# Tuning a helical minibinder against oxidized purine nucleoside triphosphate hydrolase

Oxidized purine nucleoside triphosphate hydrolase is an enzyme that breaks down damaged nucleotides before they can enter DNA. The site here spans several of its strands, nearby loops and a stretch of helix, mixing aromatic and charged side chains.

Target sequence: MKKTTLCFLMKDDEILLAAKKRSLSGFDVAIGKWNGIGGKVDEGESIKSAAVRELNEEVGVAALEDNLEEVGNIKFHFKDKPEWAQHMHVFVVRNWEGKPVETEEMKPQWYRHNDIPFDLMWADDKHWLPLVLAGRKVEGEFNFNEDGSAFTDFNVREI

The starting binder, 83 residues long: MTEEDRKYIEELLEELKGMTPHEILSKVIDNKDVIQEMELSDEDKAYLTKEIIELMREKSPNEDFLARLQVPILEVIEPDENQ

Backbone model:
Amino acid sequence: MKKTTLCFLMKDDEILLAAKKRSLSGFDVAIGKWNGIGGKVDEGESIKSAAVRELNEEVGVAALEDNLEEVGNIKFHFKDKPEWAQHMHVFVVRNWEGKPVETEEMKPQWYRHNDIPFDLMWADDKHWLPLVLAGRKVEGEFNFNEDGSAFTDFNVREI
Amino acid sequence: MTEEDRKYIEELLEELKGMTPHEILSKVIDNKDVIQEMELSDEDKAYLTKEIIELMREKSPNEDFLARLQVPILEVIEPDENQ
């Protein structure tokens, strides 16, 4: 199962999102989508170490692993392909050094909780992110069929 | 990119035409060792990724699904670069 990280910086009633920019390499399906800050966990890298690295690379902030509160475990499954499953580890971060800055990869922006642009985010977020904003921890499973026609079956629950 | 590598990539992309996203990803993974031995520029890697995703999109327009399938594609094409 592939592991990924997703971090939301939070302060007061705001959450940091970032939009993926076109890189010098030139292509990513995520261009134009707003999301938290994260990426793939490298071979030999801990999940929290990857999350801290991605925060620095993508928006230029320095956080300690102890600043990361794990609040979500979201799994994506593919029909008849268990080896393609992905496990997204979701963190809230309330303390860091530096200010978020635009990088070559990402354009950050603070959103008030009530202004979160769910229509410009991945479709699963609206099913679990509101619970996280309310201070809850979540588990989620989202299942794609072969043609990717929406989530054929999904479950989100508090933990 | 060598002319032999270019011909290989062109033949692979031709084979992928008309396949489902699952078939495409399986075929791309099957070619991992050959692709990773090529000395592809960043531009070549982006071109290959783009072409693969566009072929998948012909059968599945769901961007959430395509974004999830892009992860293993990039592990083949850009190992350790797309963190």

All structures and effects described here come from computation, and none from experiment. Each design applies one or more swaps to the current lead, the best binder so far.

## Helices 2 and 4 against the target

The first design is H22Y/L74E. The binder's His22, in helix 2, rests against target Trp84 and Glu146, while Leu74, in helix 4, has no lasting partner. Compared with the start, this variant is predicted to bind tighter and becomes the current lead. Tyr22 keeps the old contacts, reaches target Lys81 and hydrogen-bonds to the backbone of Lys79. Glu74 forms a salt bridge with target Lys40, despite sitting near the like-charged Asp28. Either swap, or both, could explain the gain.

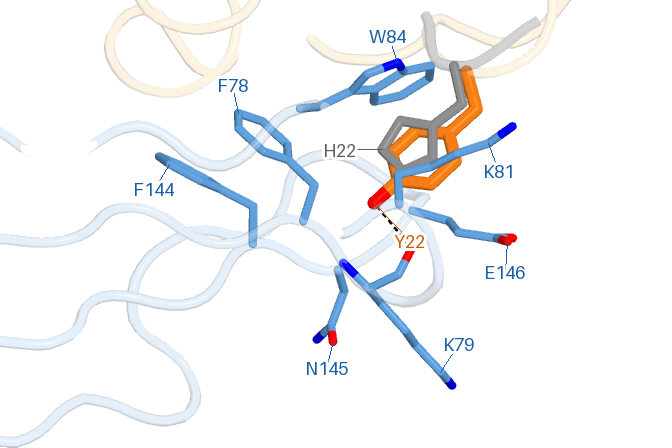
H22Y near target Lys79, Lys81, Trp84 and Glu146, with the old side chain gray, the new one orange and target residues blue. Only one of the repeated predictions is pictured each time, with dashes for its possible hydrogen bonds; some don't hold up in repeat predictions, and the text doesn't count them.

E75N changes a binder glutamate in helix 4 that forms salt bridges with target Lys2 and Lys40. The computed verdict is strongly detrimental, and the binder can no longer be placed reliably. Asparagine is shorter and neutral, so it probably cannot hold those lysines.

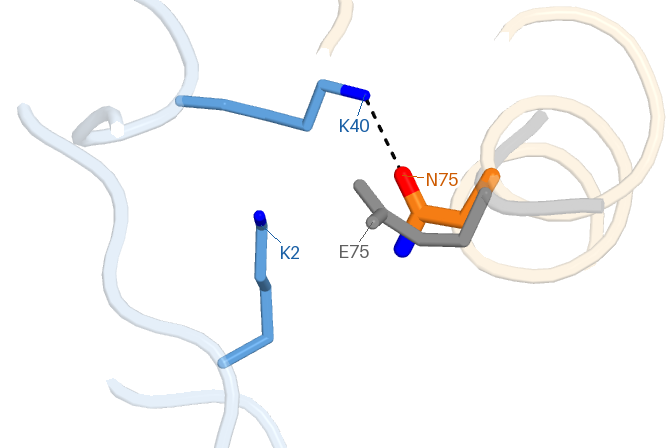
E75N beside target Lys2 and Lys40.

L69Q replaces a helix 4 leucine lying against target Phe78. Applied to the current lead, it heavily disfavors predicted binding and leaves no trustworthy model of the complex. A polar amide is likely a poor substitute for hydrocarbon beside that ring.

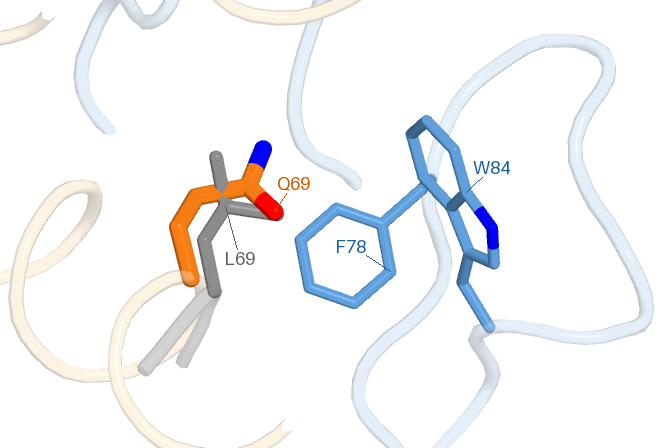
L69Q with target Phe78 and Trp84.

Next comes K50V/F65H. The binder's Lys50, in helix 3, leans on target Phe27, and Phe65, in helix 4, nestles among target Phe78, Phe144 and Gly148. This variant is expected to bind far more weakly than the lead, and its position is uncertain. Valine shortens one side chain and histidine makes the other more polar, but this design cannot apportion the blame.

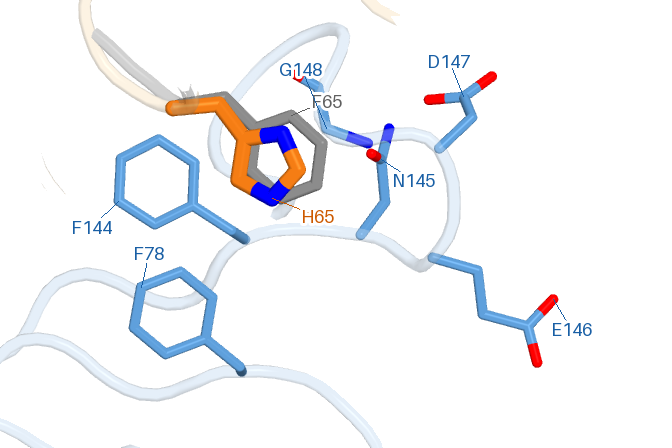
F65H, one of the paired swaps, near target Phe78, Phe144 and Gly148.

R68N alters a binder arginine that lies against target Phe76, Phe78 and Phe144 and hydrogen-bonds with Gln86. The prediction is a severe loss, with no dependable placement. Arginine can lay its long chain and flat tip against rings while still donating hydrogen bonds, and asparagine probably lacks the reach.

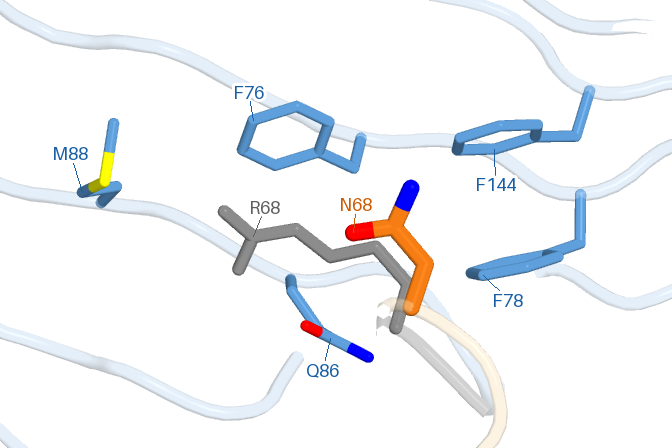
R68N laid onto the earlier design's pose, with target Phe76, Phe78, Gln86 and Phe144.

## Around target Lys40 and Trp84

E74V swaps out the binder glutamate paired with target Lys40 and close to Asp28. On the lead, it disfavors modelled binding. Val74 finds no regular partner, and small gains elsewhere do not compensate. The salt bridge seems worth more than any repulsion from Asp28, so Glu74 stays.

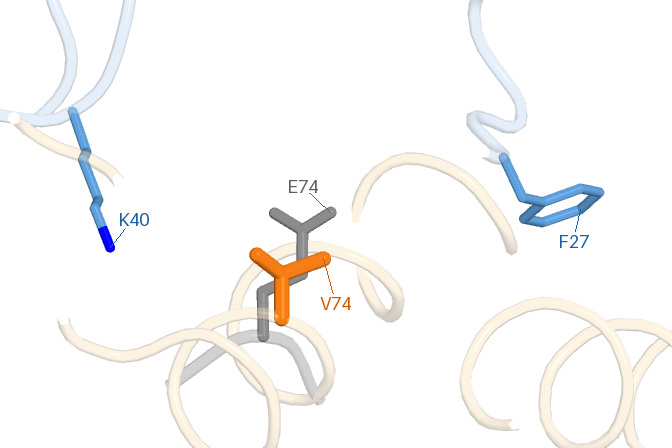
E74V with target Phe27 and Lys40.

P72L replaces a helix 4 proline that only grazes target Gln86. Against the lead, this variant is predicted to bind tighter, and it is carried forward. Leu72 settles against target Trp84, while binder Asp80 picks up contacts with target Asp42 and Glu43. Leucine likely helps by covering more of the tryptophan, and losing proline may also steady the helix.

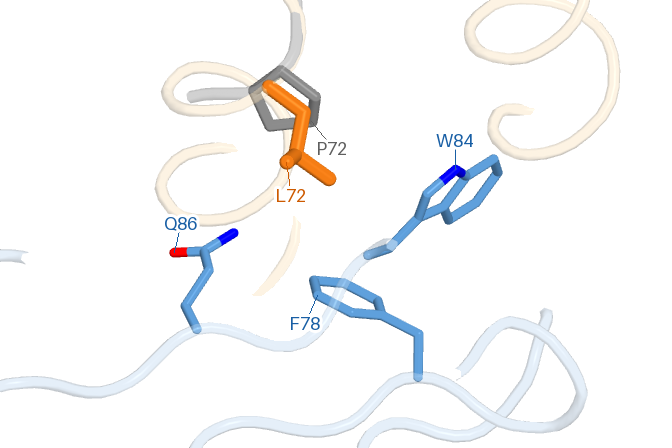
P72L near target Phe78, Trp84 and Gln86.

Y22L changes the binder tyrosine that touches target Lys81, Trp84 and Glu146 and bonds to the Lys79 backbone. The computed verdict is detrimental. Leu22 retains Trp84 and Glu146 but loses both lysines, and Asp80's new contacts disappear. Like the original histidine, leucine seems unable to match tyrosine's reach, so Tyr22 remains.

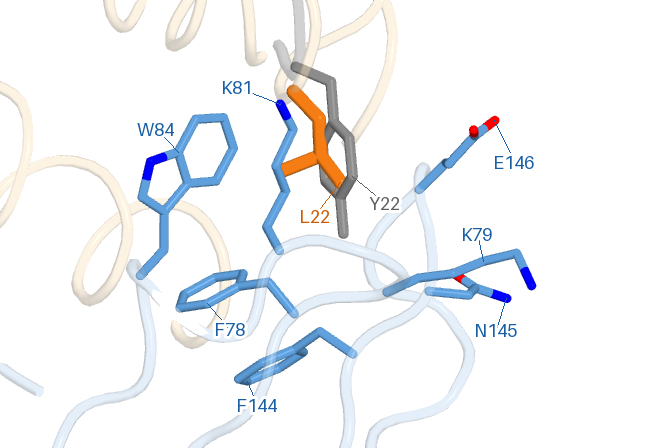
Y22L among target Lys79, Lys81, Trp84 and Glu146.

## The binder's loops and the start of helix 4

E54T/E78D shortens two peripheral binder residues: Glu54 in helix 3 brushes target Phe27, and Glu78 in a loop brushes target Lys40. Together, the swaps strongly disfavor predicted binding. Neither new residue holds a contact, binder Ala67 and Gln70 loosen from target Val29, and Ser60 loses its bond to target Asp147. The faint original contacts hardly explain so large a drop, and neither swap can be singled out.

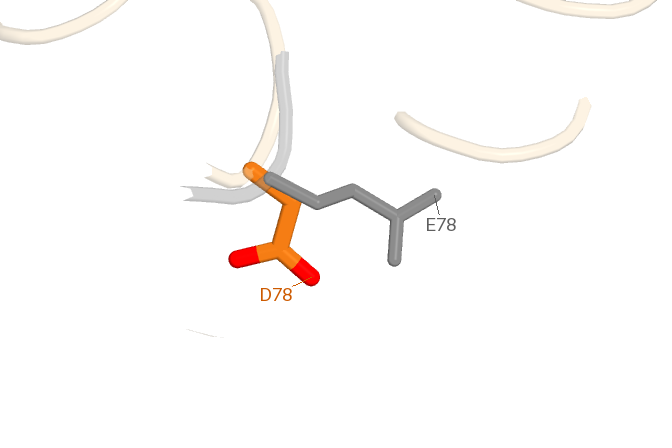
E78D, with the old binder laid onto the new pose and no target residue near enough to draw.

S60N changes a binder loop serine that hydrogen-bonds to the backbone of target Asp147. The variant is expected to bind tighter and takes over as the current lead. Asn60 itself makes no persistent contact. Elsewhere, Tyr22 gains target Phe78 and Asn145, and binder Ser26 bonds to target Lys81, while Asp80 loses some contacts. The benefit may be indirect, perhaps through a change in loop shape.

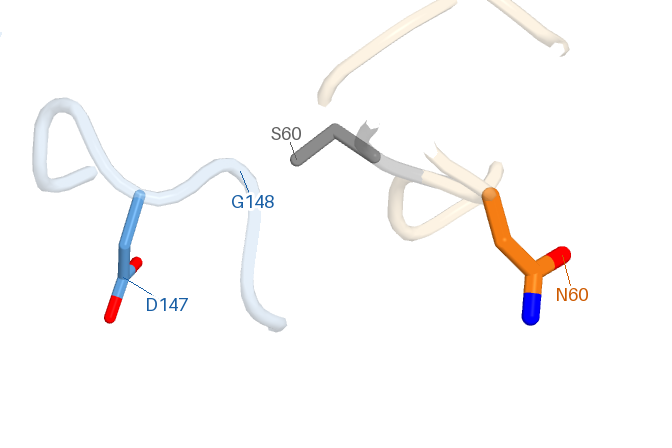
S60N beside target Asp147 and Gly148.

F65H now appears alone, changing the binder ring that sits against target Phe78, Phe144 and Gly148. The modelled effect is strongly detrimental. His65 keeps the same neighbors, but binder Asn62 loses its backbone bond to target Gly148 and helix 2 sheds contacts, even as Asn60 gains hydrogen bonds. A smaller, polar ring probably suits this greasy spot poorly. This swap could account for the earlier K50V/F65H loss, leaving K50V's own effect unknown.

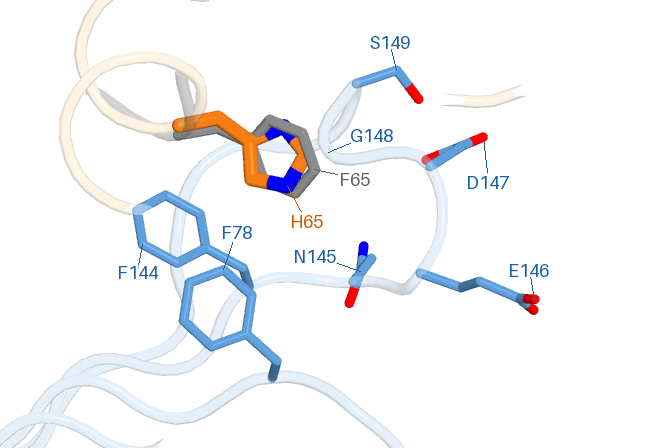
F65H near target Phe78, Phe144 and Gly148.

## Helix 3 and the neighboring contacts

D42E lengthens a helix 3 aspartate with no stable contact on the target. Applied to the lead, it is predicted to be neutral for binding and is not kept. Glu42 has the same charge and likewise finds no partner.

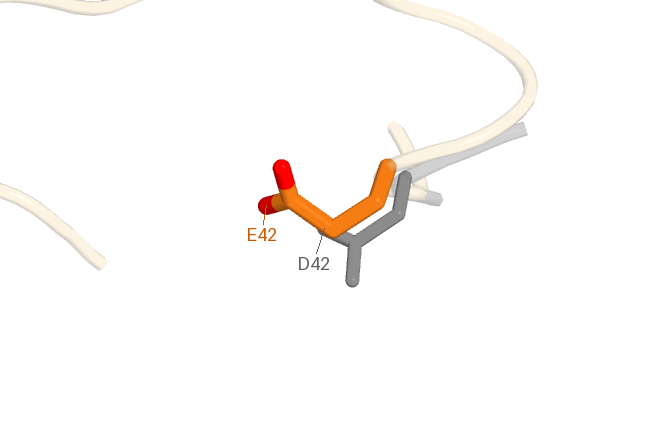
D42E, with no target residue close enough to show.

Y47F removes the hydroxyl from a binder tyrosine that skims target Ser25. Variant and lead are expected to bind about equally, so the lead stands. Phe47 makes no lasting contact, suggesting the hydroxyl contributes little.

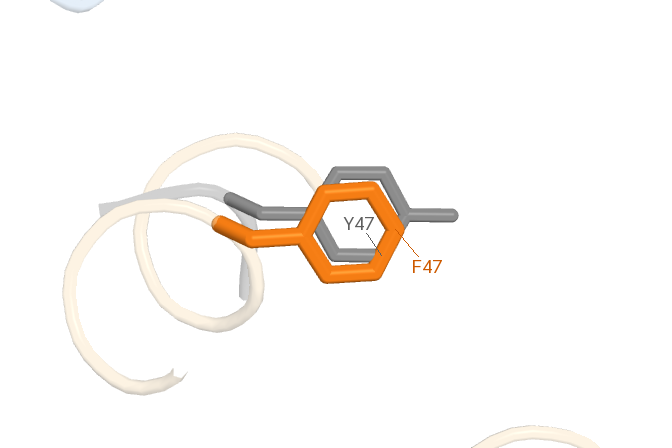
Y47F, with no target residue within drawing range.

Y22Q/L66W changes binder Tyr22, which spans target Phe78, Lys79, Lys81, Trp84, Asn145 and Glu146, together with Leu66, which touches target Val29. The computed verdict is a large loss, with no convincing arrangement of the complex. Glutamine gives up the ring and tryptophan may crowd Val29, and either could be responsible.

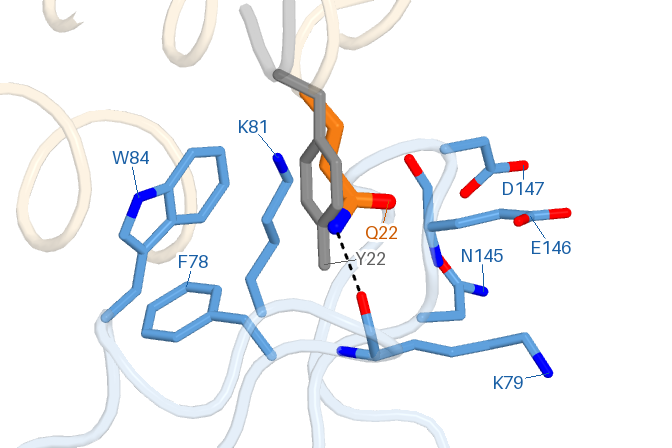
Y22Q, one of the paired swaps, near target Phe78, Lys79, Lys81 and Trp84.

I53W enlarges a helix 3 isoleucine that contacts target Phe27 and Val29. It sharply disfavors predicted binding. Trp53 keeps only Phe27, while binder Ser26 loses its bond to target Lys81 and Leu69 parts from target Trp84. The bulky ring may nudge the whole binder out of position.

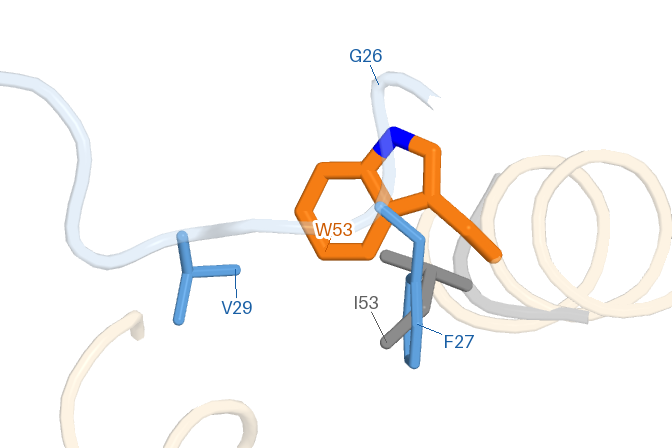
I53W against target Gly26, Phe27 and Val29.

## What this target wants

The best design carries H22Y/S60N/P72L/L74E. It is predicted to bind far better than the start, with a confidently modelled interface.

Its sequence: MTEEDRKYIEELLEELKGMTPYEILSKVIDNKDVIQEMELSDEDKAYLTKEIIELMREKNPNEDFLARLQVLIEEVIEPDENQ

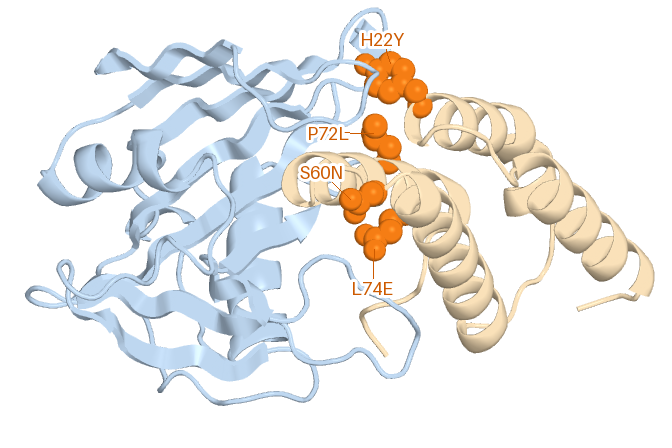
The final complex, with the target pale blue, the binder pale orange and side chains that differ from the start as orange spheres.

The predictions favor a binder whose helix 4 covers the target's aromatic patch: phenylalanine at 65 against Phe78 and Phe144, a long arginine at 68 that also bonds to Gln86, and leucines at 69 and 72 against Trp84. At the edges, they favor tyrosine at binder position 22 for its ring and hydrogen bond, and glutamates at 74 and 75 facing target Lys40 and Lys2. A compact isoleucine at 53 suits target Phe27 and Val29, and asparagine is preferred to serine at 60 for less obvious reasons.

They argue against polar replacements at binder positions 65 and 69, shorter side chains at 22 and 68, removing the charge at 74 or 75, tryptophan at 53, and shortening Glu54 and Glu78 together. Conservative swaps at 42 and 47 are expected to make little difference.